The starting design was a 116-residue nanobody (VHH) directed against an acylphosphatase from Eubacteriales.

Target sequence: MIRKHLYVMGRVQGVGFRFFAQRQAAAFHLSGYVQNLDNGMVELEIQGEPEDIEKFLLAVSRGTTWIQPERIWQEDMPVTPESGFYRKG

Starting nanobody: EVQLQASGGGLVQAGGSLRLSCAASRSLSSFTILGWYRQAPGKQRELVASIIGGRSTYYPDSVKGRFAISRDNAENTVYLQMNSLKPEDTAVYYCNTRSRDHESFWGQGTQVTVSS

Residues are numbered sequentially along each chain, not by an antibody scheme. All structures and changes in binding described here were predicted by computation, and none was measured.

The nanobody sat across the target's strands and an adjoining loop. Ile33 in its CDR1 rested on target Tyr7 and Met41, and Ile52 in CDR2 covered those two plus Met9 and Trp73. Binder Ser56, Thr57 and Tyr58 gathered around target Arg71. From CDR3, Arg98 and His102 engaged target Glu43, while Ser104 and the framework residues Tyr37 and Trp106 met the target loop at Asp38 and Asn39. Each trial edited the template, meaning the best design so far, which at first was this one. Edited residues always belong to the binder.

Trial 1 combined Ser56Lys and Ser104Thr. The two serines had hydrogen-bonded to target Arg71 and Asp38, respectively. Predicted affinity decreased sharply, and the nanobody could not be placed reliably on the target. A lysine beside Arg71 may have been repelled, or threonine's extra methyl may have crowded the loop, but the two effects could not be separated.

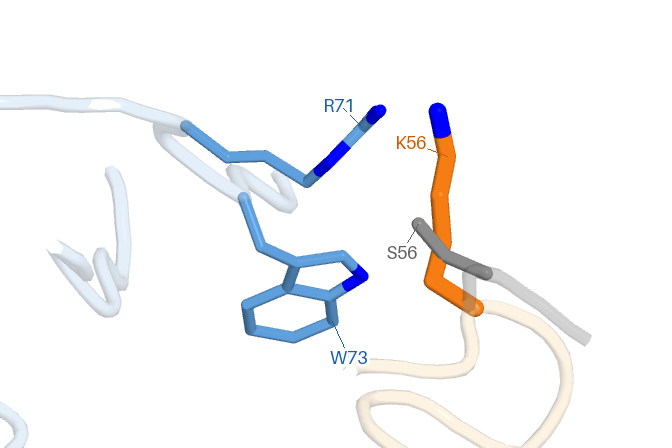
Ser56Lys near target Arg71 and Trp73, with the old side chain gray, the new one orange and target residues blue. Throughout, dashed lines are the polar contacts of just the one model drawn; some don't hold up in repeat predictions, and the text doesn't count them.

Trial 2 made Arg98Glu, replacing an arginine that lay against target Leu37 and formed a salt bridge with Glu43. The modelled interaction got weaker. The glutamate still touched Leu37, and binder His102 now leaned on Glu43, but the salt bridge was gone, as was the hydrogen bond from binder Ser104 to target Asp38. A negative charge probably suited this acidic region poorly.

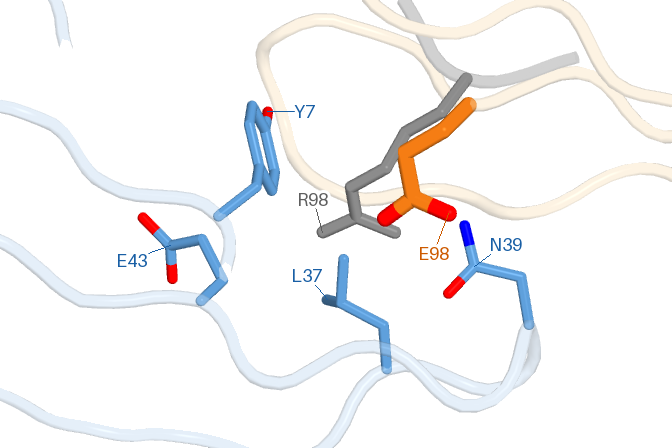
Arg98Glu with target Tyr7, Leu37, Asn39 and Glu43.

In trial 3, Ile52Tyr changed the residue covering target Tyr7, Met9, Met41 and Trp73, and Ser104His changed a hydrogen-bonding partner of target Asp38. The result was far inferior by the score, with no dependable binding geometry. Both edits put rings where smaller side chains had fitted, so crowding at either site was plausible.

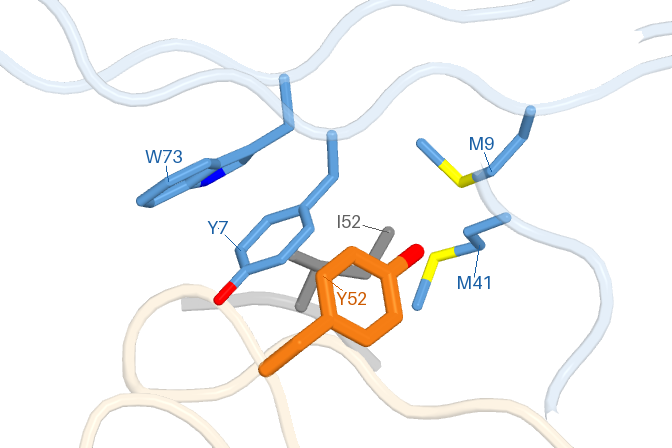
Ile52Tyr among target Tyr7, Met9, Met41 and Trp73.

Trial 4 paired Thr32Ile with Tyr58Asp. Thr32 had only grazed target Tyr7, while Tyr58 had lain against target Met9, Glu70 and Arg71 and hydrogen-bonded to Glu70. Predicted affinity increased, and both edits entered the template. Ile32 settled on target Tyr7 and Trp73, and Asp58 kept contact with Met9 while forming a salt bridge with Arg71. Elsewhere, binder Arg100 gained a salt bridge to target Glu75. Better covering of the aromatic rings or the new charge pairs could have explained the gain.

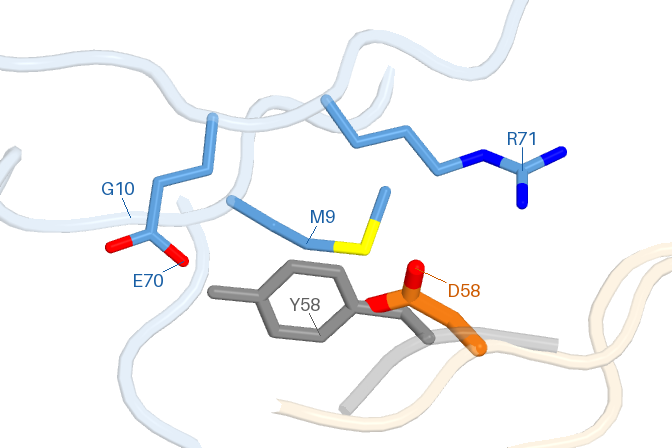
Tyr58Asp beside target Met9, Gly10, Glu70 and Arg71.

Trial 5 introduced Ile32Asn, at the contact with target Tyr7 and Trp73, and Arg100Asn, at the salt bridge to target Glu75. The modelled interaction became much weaker, and the arrangement of the complex was uncertain. Asparagine is polar and uncharged, so it probably replaced neither the nonpolar surface nor the positive charge.

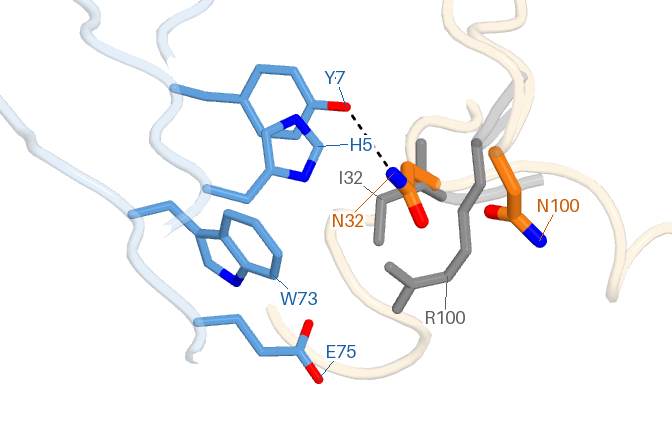
Ile32Asn and Arg100Asn with target His5, Tyr7, Trp73 and Glu75.

Trial 6 joined Asp58Leu to Arg98Glu. The old residues had formed salt bridges with target Arg71 and Glu43, respectively. A large decrease in predicted affinity followed, without a trustworthy structure. Arg98Glu alone had cost less on the earlier template, which suggested that giving up both charge pairs compounded the damage.

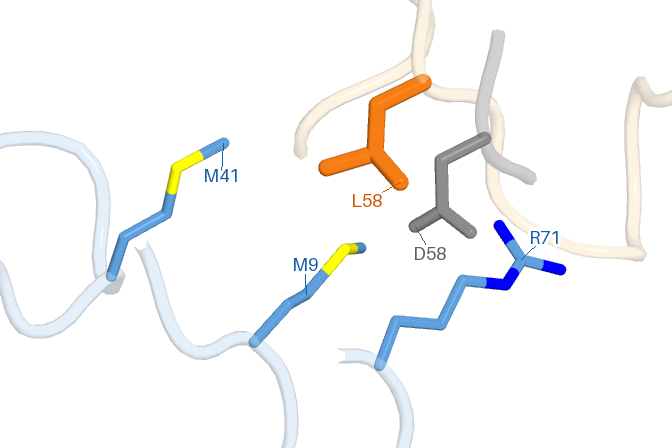
Asp58Leu near target Met9, Met41 and Arg71.

Trial 7 tested Ile32Phe alone, where isoleucine rested on target Tyr7 and Trp73. The variant was inferior by the score. Phenylalanine reached the same two residues, so the contacts did not explain the loss. A compact, branched side chain may simply have fitted there better than a flat ring.

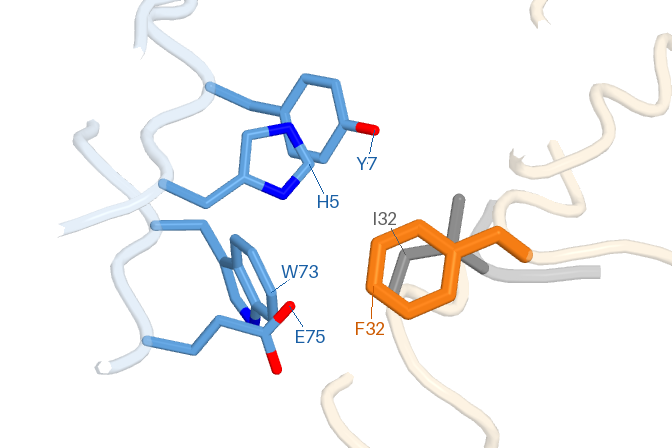
Ile32Phe alongside target His5, Tyr7, Trp73 and Glu75.

Trial 8 brought together Ile33Arg and Arg98His. Ile33 had touched target Tyr7 and Met41, and Arg98 target Leu37 and Glu43. Predicted affinity fell steeply, and no reliable placement emerged. Burying a charge on a nonpolar patch is usually costly, and the shorter, mostly neutral histidine was unlikely to keep the salt bridge. Either edit could have been responsible.

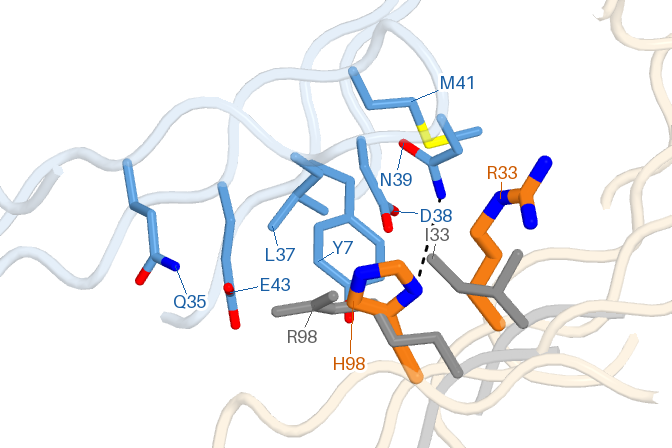
Arg98His and Ile33Arg with target Tyr7, Gln35, Leu37, Asp38, Asn39, Met41 and Glu43.

In trial 9, Ser104Ala replaced the serine that hydrogen-bonded to target Asp38. The modelled interaction got much weaker. Alanine made only glancing contact with Asp38. Because the two side chains differ by just a hydroxyl, this was good evidence that the hydrogen bond mattered.

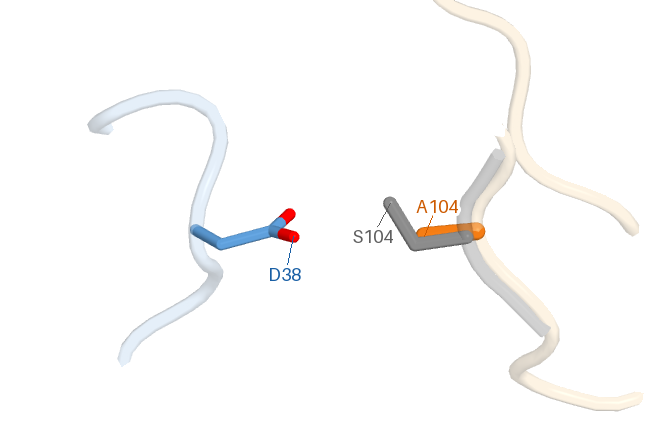
Ser104Ala next to target Asp38.

Trial 10 made Gly53Asp and Arg100Leu. Gly53 had just brushed target Trp73, and Arg100 had paired with target Glu75. By the score this design was far inferior, and its position on the target was unresolved. Adding an acid while removing a base probably made the approach to Glu75 less favorable, and there may have been little room for a side chain at position 53.

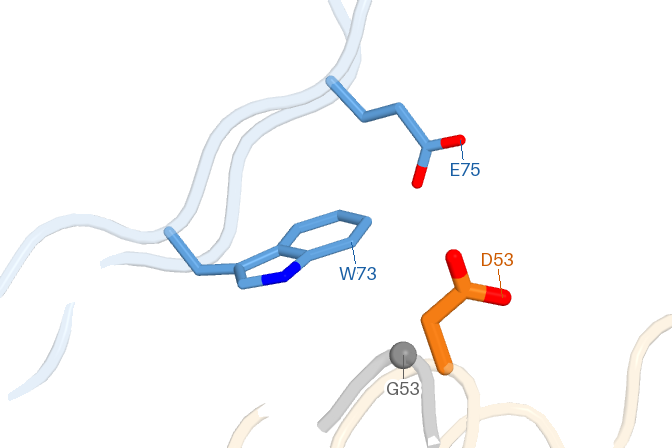
Gly53Asp near target Trp73 and Glu75.

Trial 11 made Ser99Thr, at a CDR3 position with no lasting contact with the target. Predicted affinity increased, and the edit was carried forward. Threonine made no persistent contact either, so direct interactions offered no explanation. Its branched side chain might have favored a useful conformation of the loop.

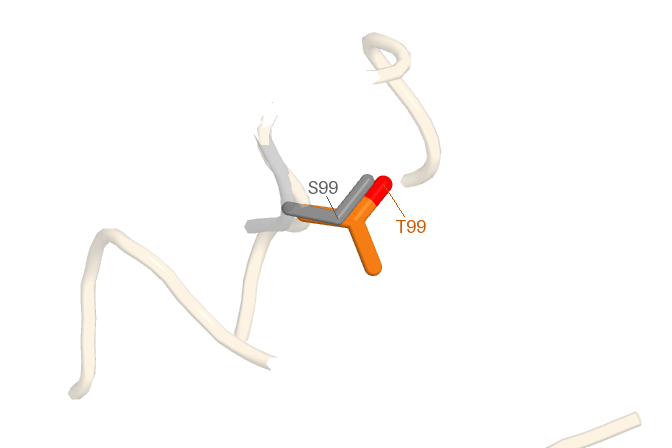
Ser99Thr, with no target residue near enough to be drawn.

Trial 12 combined Gly53Val and Arg98Trp. Gly53 lay at the edge of target Trp73, and Arg98, still against target Leu37, formed its salt bridge with target Asp38 in this template. The modelled interaction weakened greatly, leaving no credible complex to inspect. Added bulk at either position, or the missing charge, may have been the cause.

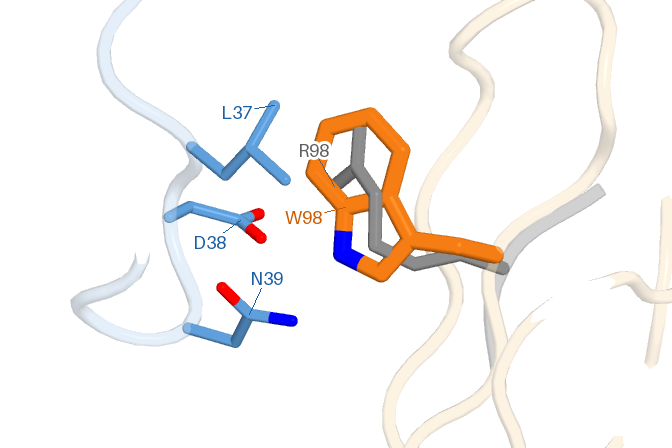
Arg98Trp beside target Leu37, Asp38 and Asn39.

Trial 13 paired Asp58Val with Asn96Pro. Asp58 had contacted target Met9 and Arg71, whereas Asn96 had scarcely reached target Asn39. Predicted affinity decreased by a wide margin, and the binding mode was uncertain. Valine could not form a salt bridge with Arg71, and proline, which lacks a backbone amide hydrogen, may have distorted the base of CDR3.

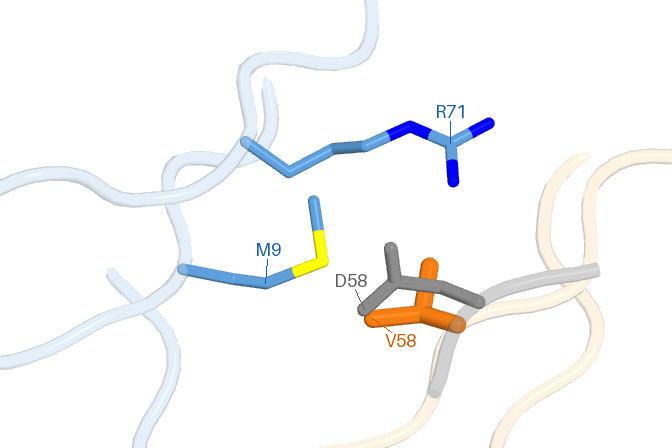
Asp58Val with target Met9 and Arg71.

In trial 14, Asp58Tyr put the original residue in place of the aspartate that touched target Met9 and paired with Arg71. Predicted affinity was essentially unchanged, and the template kept Asp58. Tyrosine again lay on target Met9, Glu70 and Arg71 and hydrogen-bonded to Glu70, and the backbone of binder Thr57 regained its bond to Arg71. The two residues seemed to be comparable solutions, which pointed to Thr32Ile as the likelier source of the gain in trial 4.

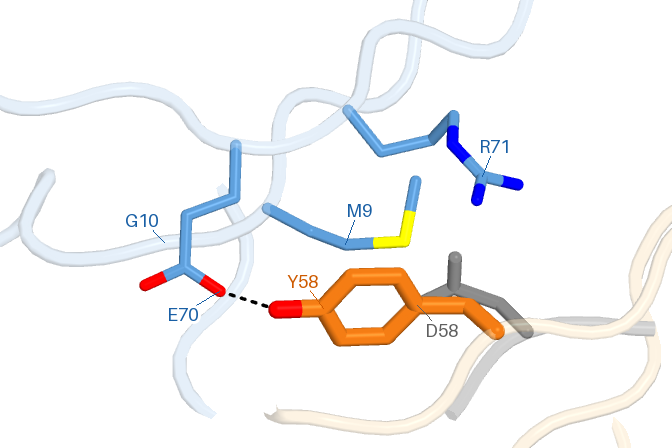
Asp58Tyr beside target Met9, Gly10, Glu70 and Arg71.

Trial 15 shortened two side chains through Ile52Val and Asp58Ala. Ile52 had covered target Tyr7, Met9, Met41 and Trp73, and Asp58 had engaged target Met9 and Arg71. The pair proved far inferior by the score. Valine kept all of isoleucine's partners, but alanine lost Arg71 and hardly reached Met9. New hydrogen bonds to Arg71 from binder Ser56 and the Thr57 backbone did not make up the difference. The contacts implicated position 58, although the valine could also have contributed.

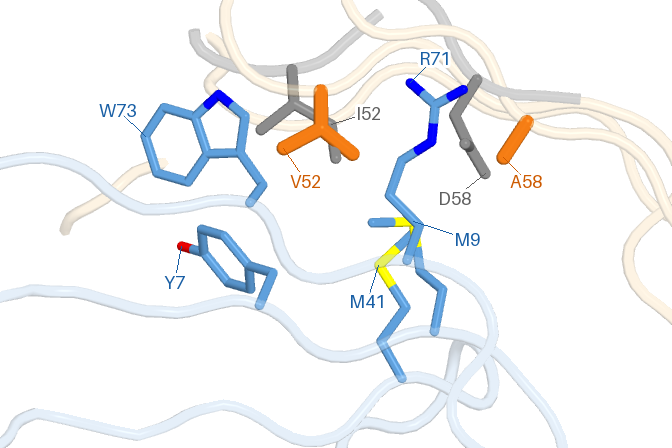
Ile52Val and Asp58Ala with target Tyr7, Met9, Met41, Arg71 and Trp73.

Trial 16 made Arg98Met and Asp101Thr. Arg98 had rested on target Leu37 and paired with Asp38, while Asp101 had no regular partner on the target. The modelled interaction got stronger, and both edits joined the template. Met98 lay against target Leu37 and Asn39, and Thr101 still had no consistent contact. Binder Tyr37 gained a hydrogen bond to the backbone of target Asn39, and binder Leu47 reached target Met9. Binder His102 traded its hydrogen bond with target Glu43 for one with Tyr7, and binder Trp106 stopped pressing against Asp38. A flexible, nonpolar methionine may have let the interface settle differently, though its effect was not isolated from that of Asp101Thr.

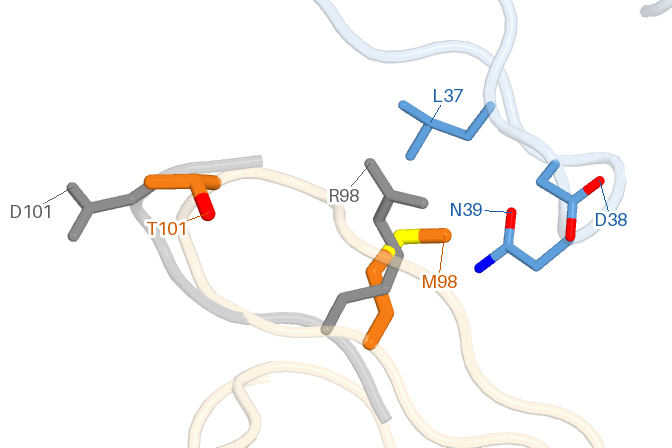
Arg98Met and Asp101Thr with target Leu37, Asp38 and Asn39.

Trial 17 combined Ser50Ile and Ser104Asp. Ser50 had lightly touched target Met9, and Ser104 had sat against target Asp38 and hydrogen-bonded to it. Predicted affinity dropped sharply. Ile50 reached target Met41, but Asp104 put a negative charge beside Asp38, and binder Lys64 came close to the likewise positive target Arg71. Binder Leu47 lost Met9, and binder Trp106 lost its hydrogen bond to Asp38. Repulsion between like charges was a likely contributor.

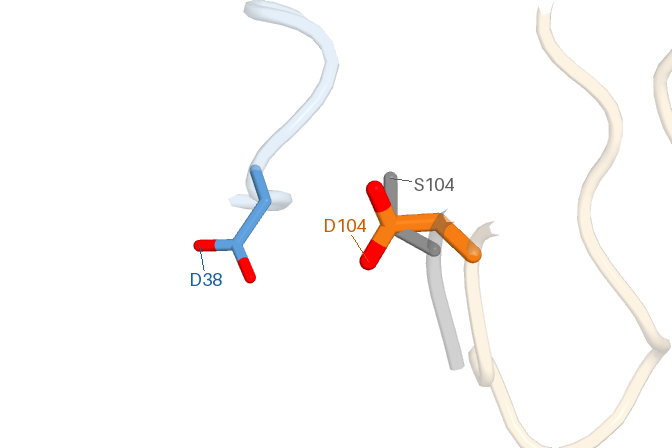
Ser104Asp next to target Asp38.

Trial 18 paired Ile52Val with Ser104Ala. In this template Ile52 touched target Tyr7, Met9 and Trp73, and Ser104 bonded to target Asp38. The modelled interaction got weaker. Valine no longer reached Met9, and alanine only skimmed Asp38. The missing hydroxyl probably mattered again, although the penalty was smaller than in trial 9, a reminder that an edit's cost can depend on the surrounding sequence.

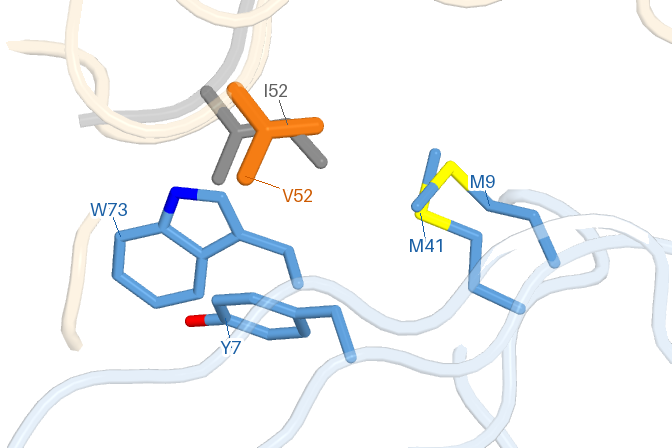
Ile52Val among target Tyr7, Met9, Met41 and Trp73.

The best design overall was the template from trial 16, carrying Thr32Ile, Tyr58Asp, Arg98Met, Ser99Thr and Asp101Thr. It was far superior to the starting design by the score, and its interface was predicted with confidence.

Final nanobody: EVQLQASGGGLVQAGGSLRLSCAASRSLSSFIILGWYRQAPGKQRELVASIIGGRSTDYPDSVKGRFAISRDNAENTVYLQMNSLKPEDTAVYYCNTMTRTHESFWGQGTQVTVSS

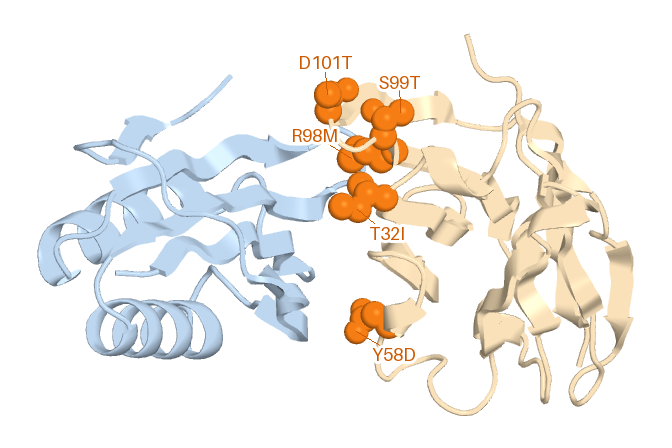
The final complex, with the target pale blue, the binder pale orange and side chains that differ from the start as orange spheres.

Against this target, the predictions favored branched, nonpolar side chains over the strand patch formed by Tyr7, Met9, Met41 and Trp73. Isoleucines at binder positions 32, 33 and 52 supplied them, supported by Leu47. Phenylalanine at 32 fared worse, as did every paired edit that replaced one of these isoleucines or Gly53. At the patch's edge, position 58 did best with a residue able to engage target Arg71, and aspartate and tyrosine served about equally.

Around the target's Asp38 and Asn39 loop, the predictions favored a small hydrogen-bond donor, serine, at binder position 104, with further hydrogen bonds from framework Tyr37, Arg45 and Trp106. Nearby, binder His102 bonded to target Tyr7 and Gln35. Position 98 did not require a salt bridge, since methionine against target Leu37 and Asn39 was preferred when accompanied by Thr101. Threonine at 99 helped without a direct partner. The predictions argued against acids at 98 or 104, against small or purely nonpolar residues at 58, and against extra bulk at 52, 53 or 104, although most of those warnings came from paired edits and apply less certainly to any single position.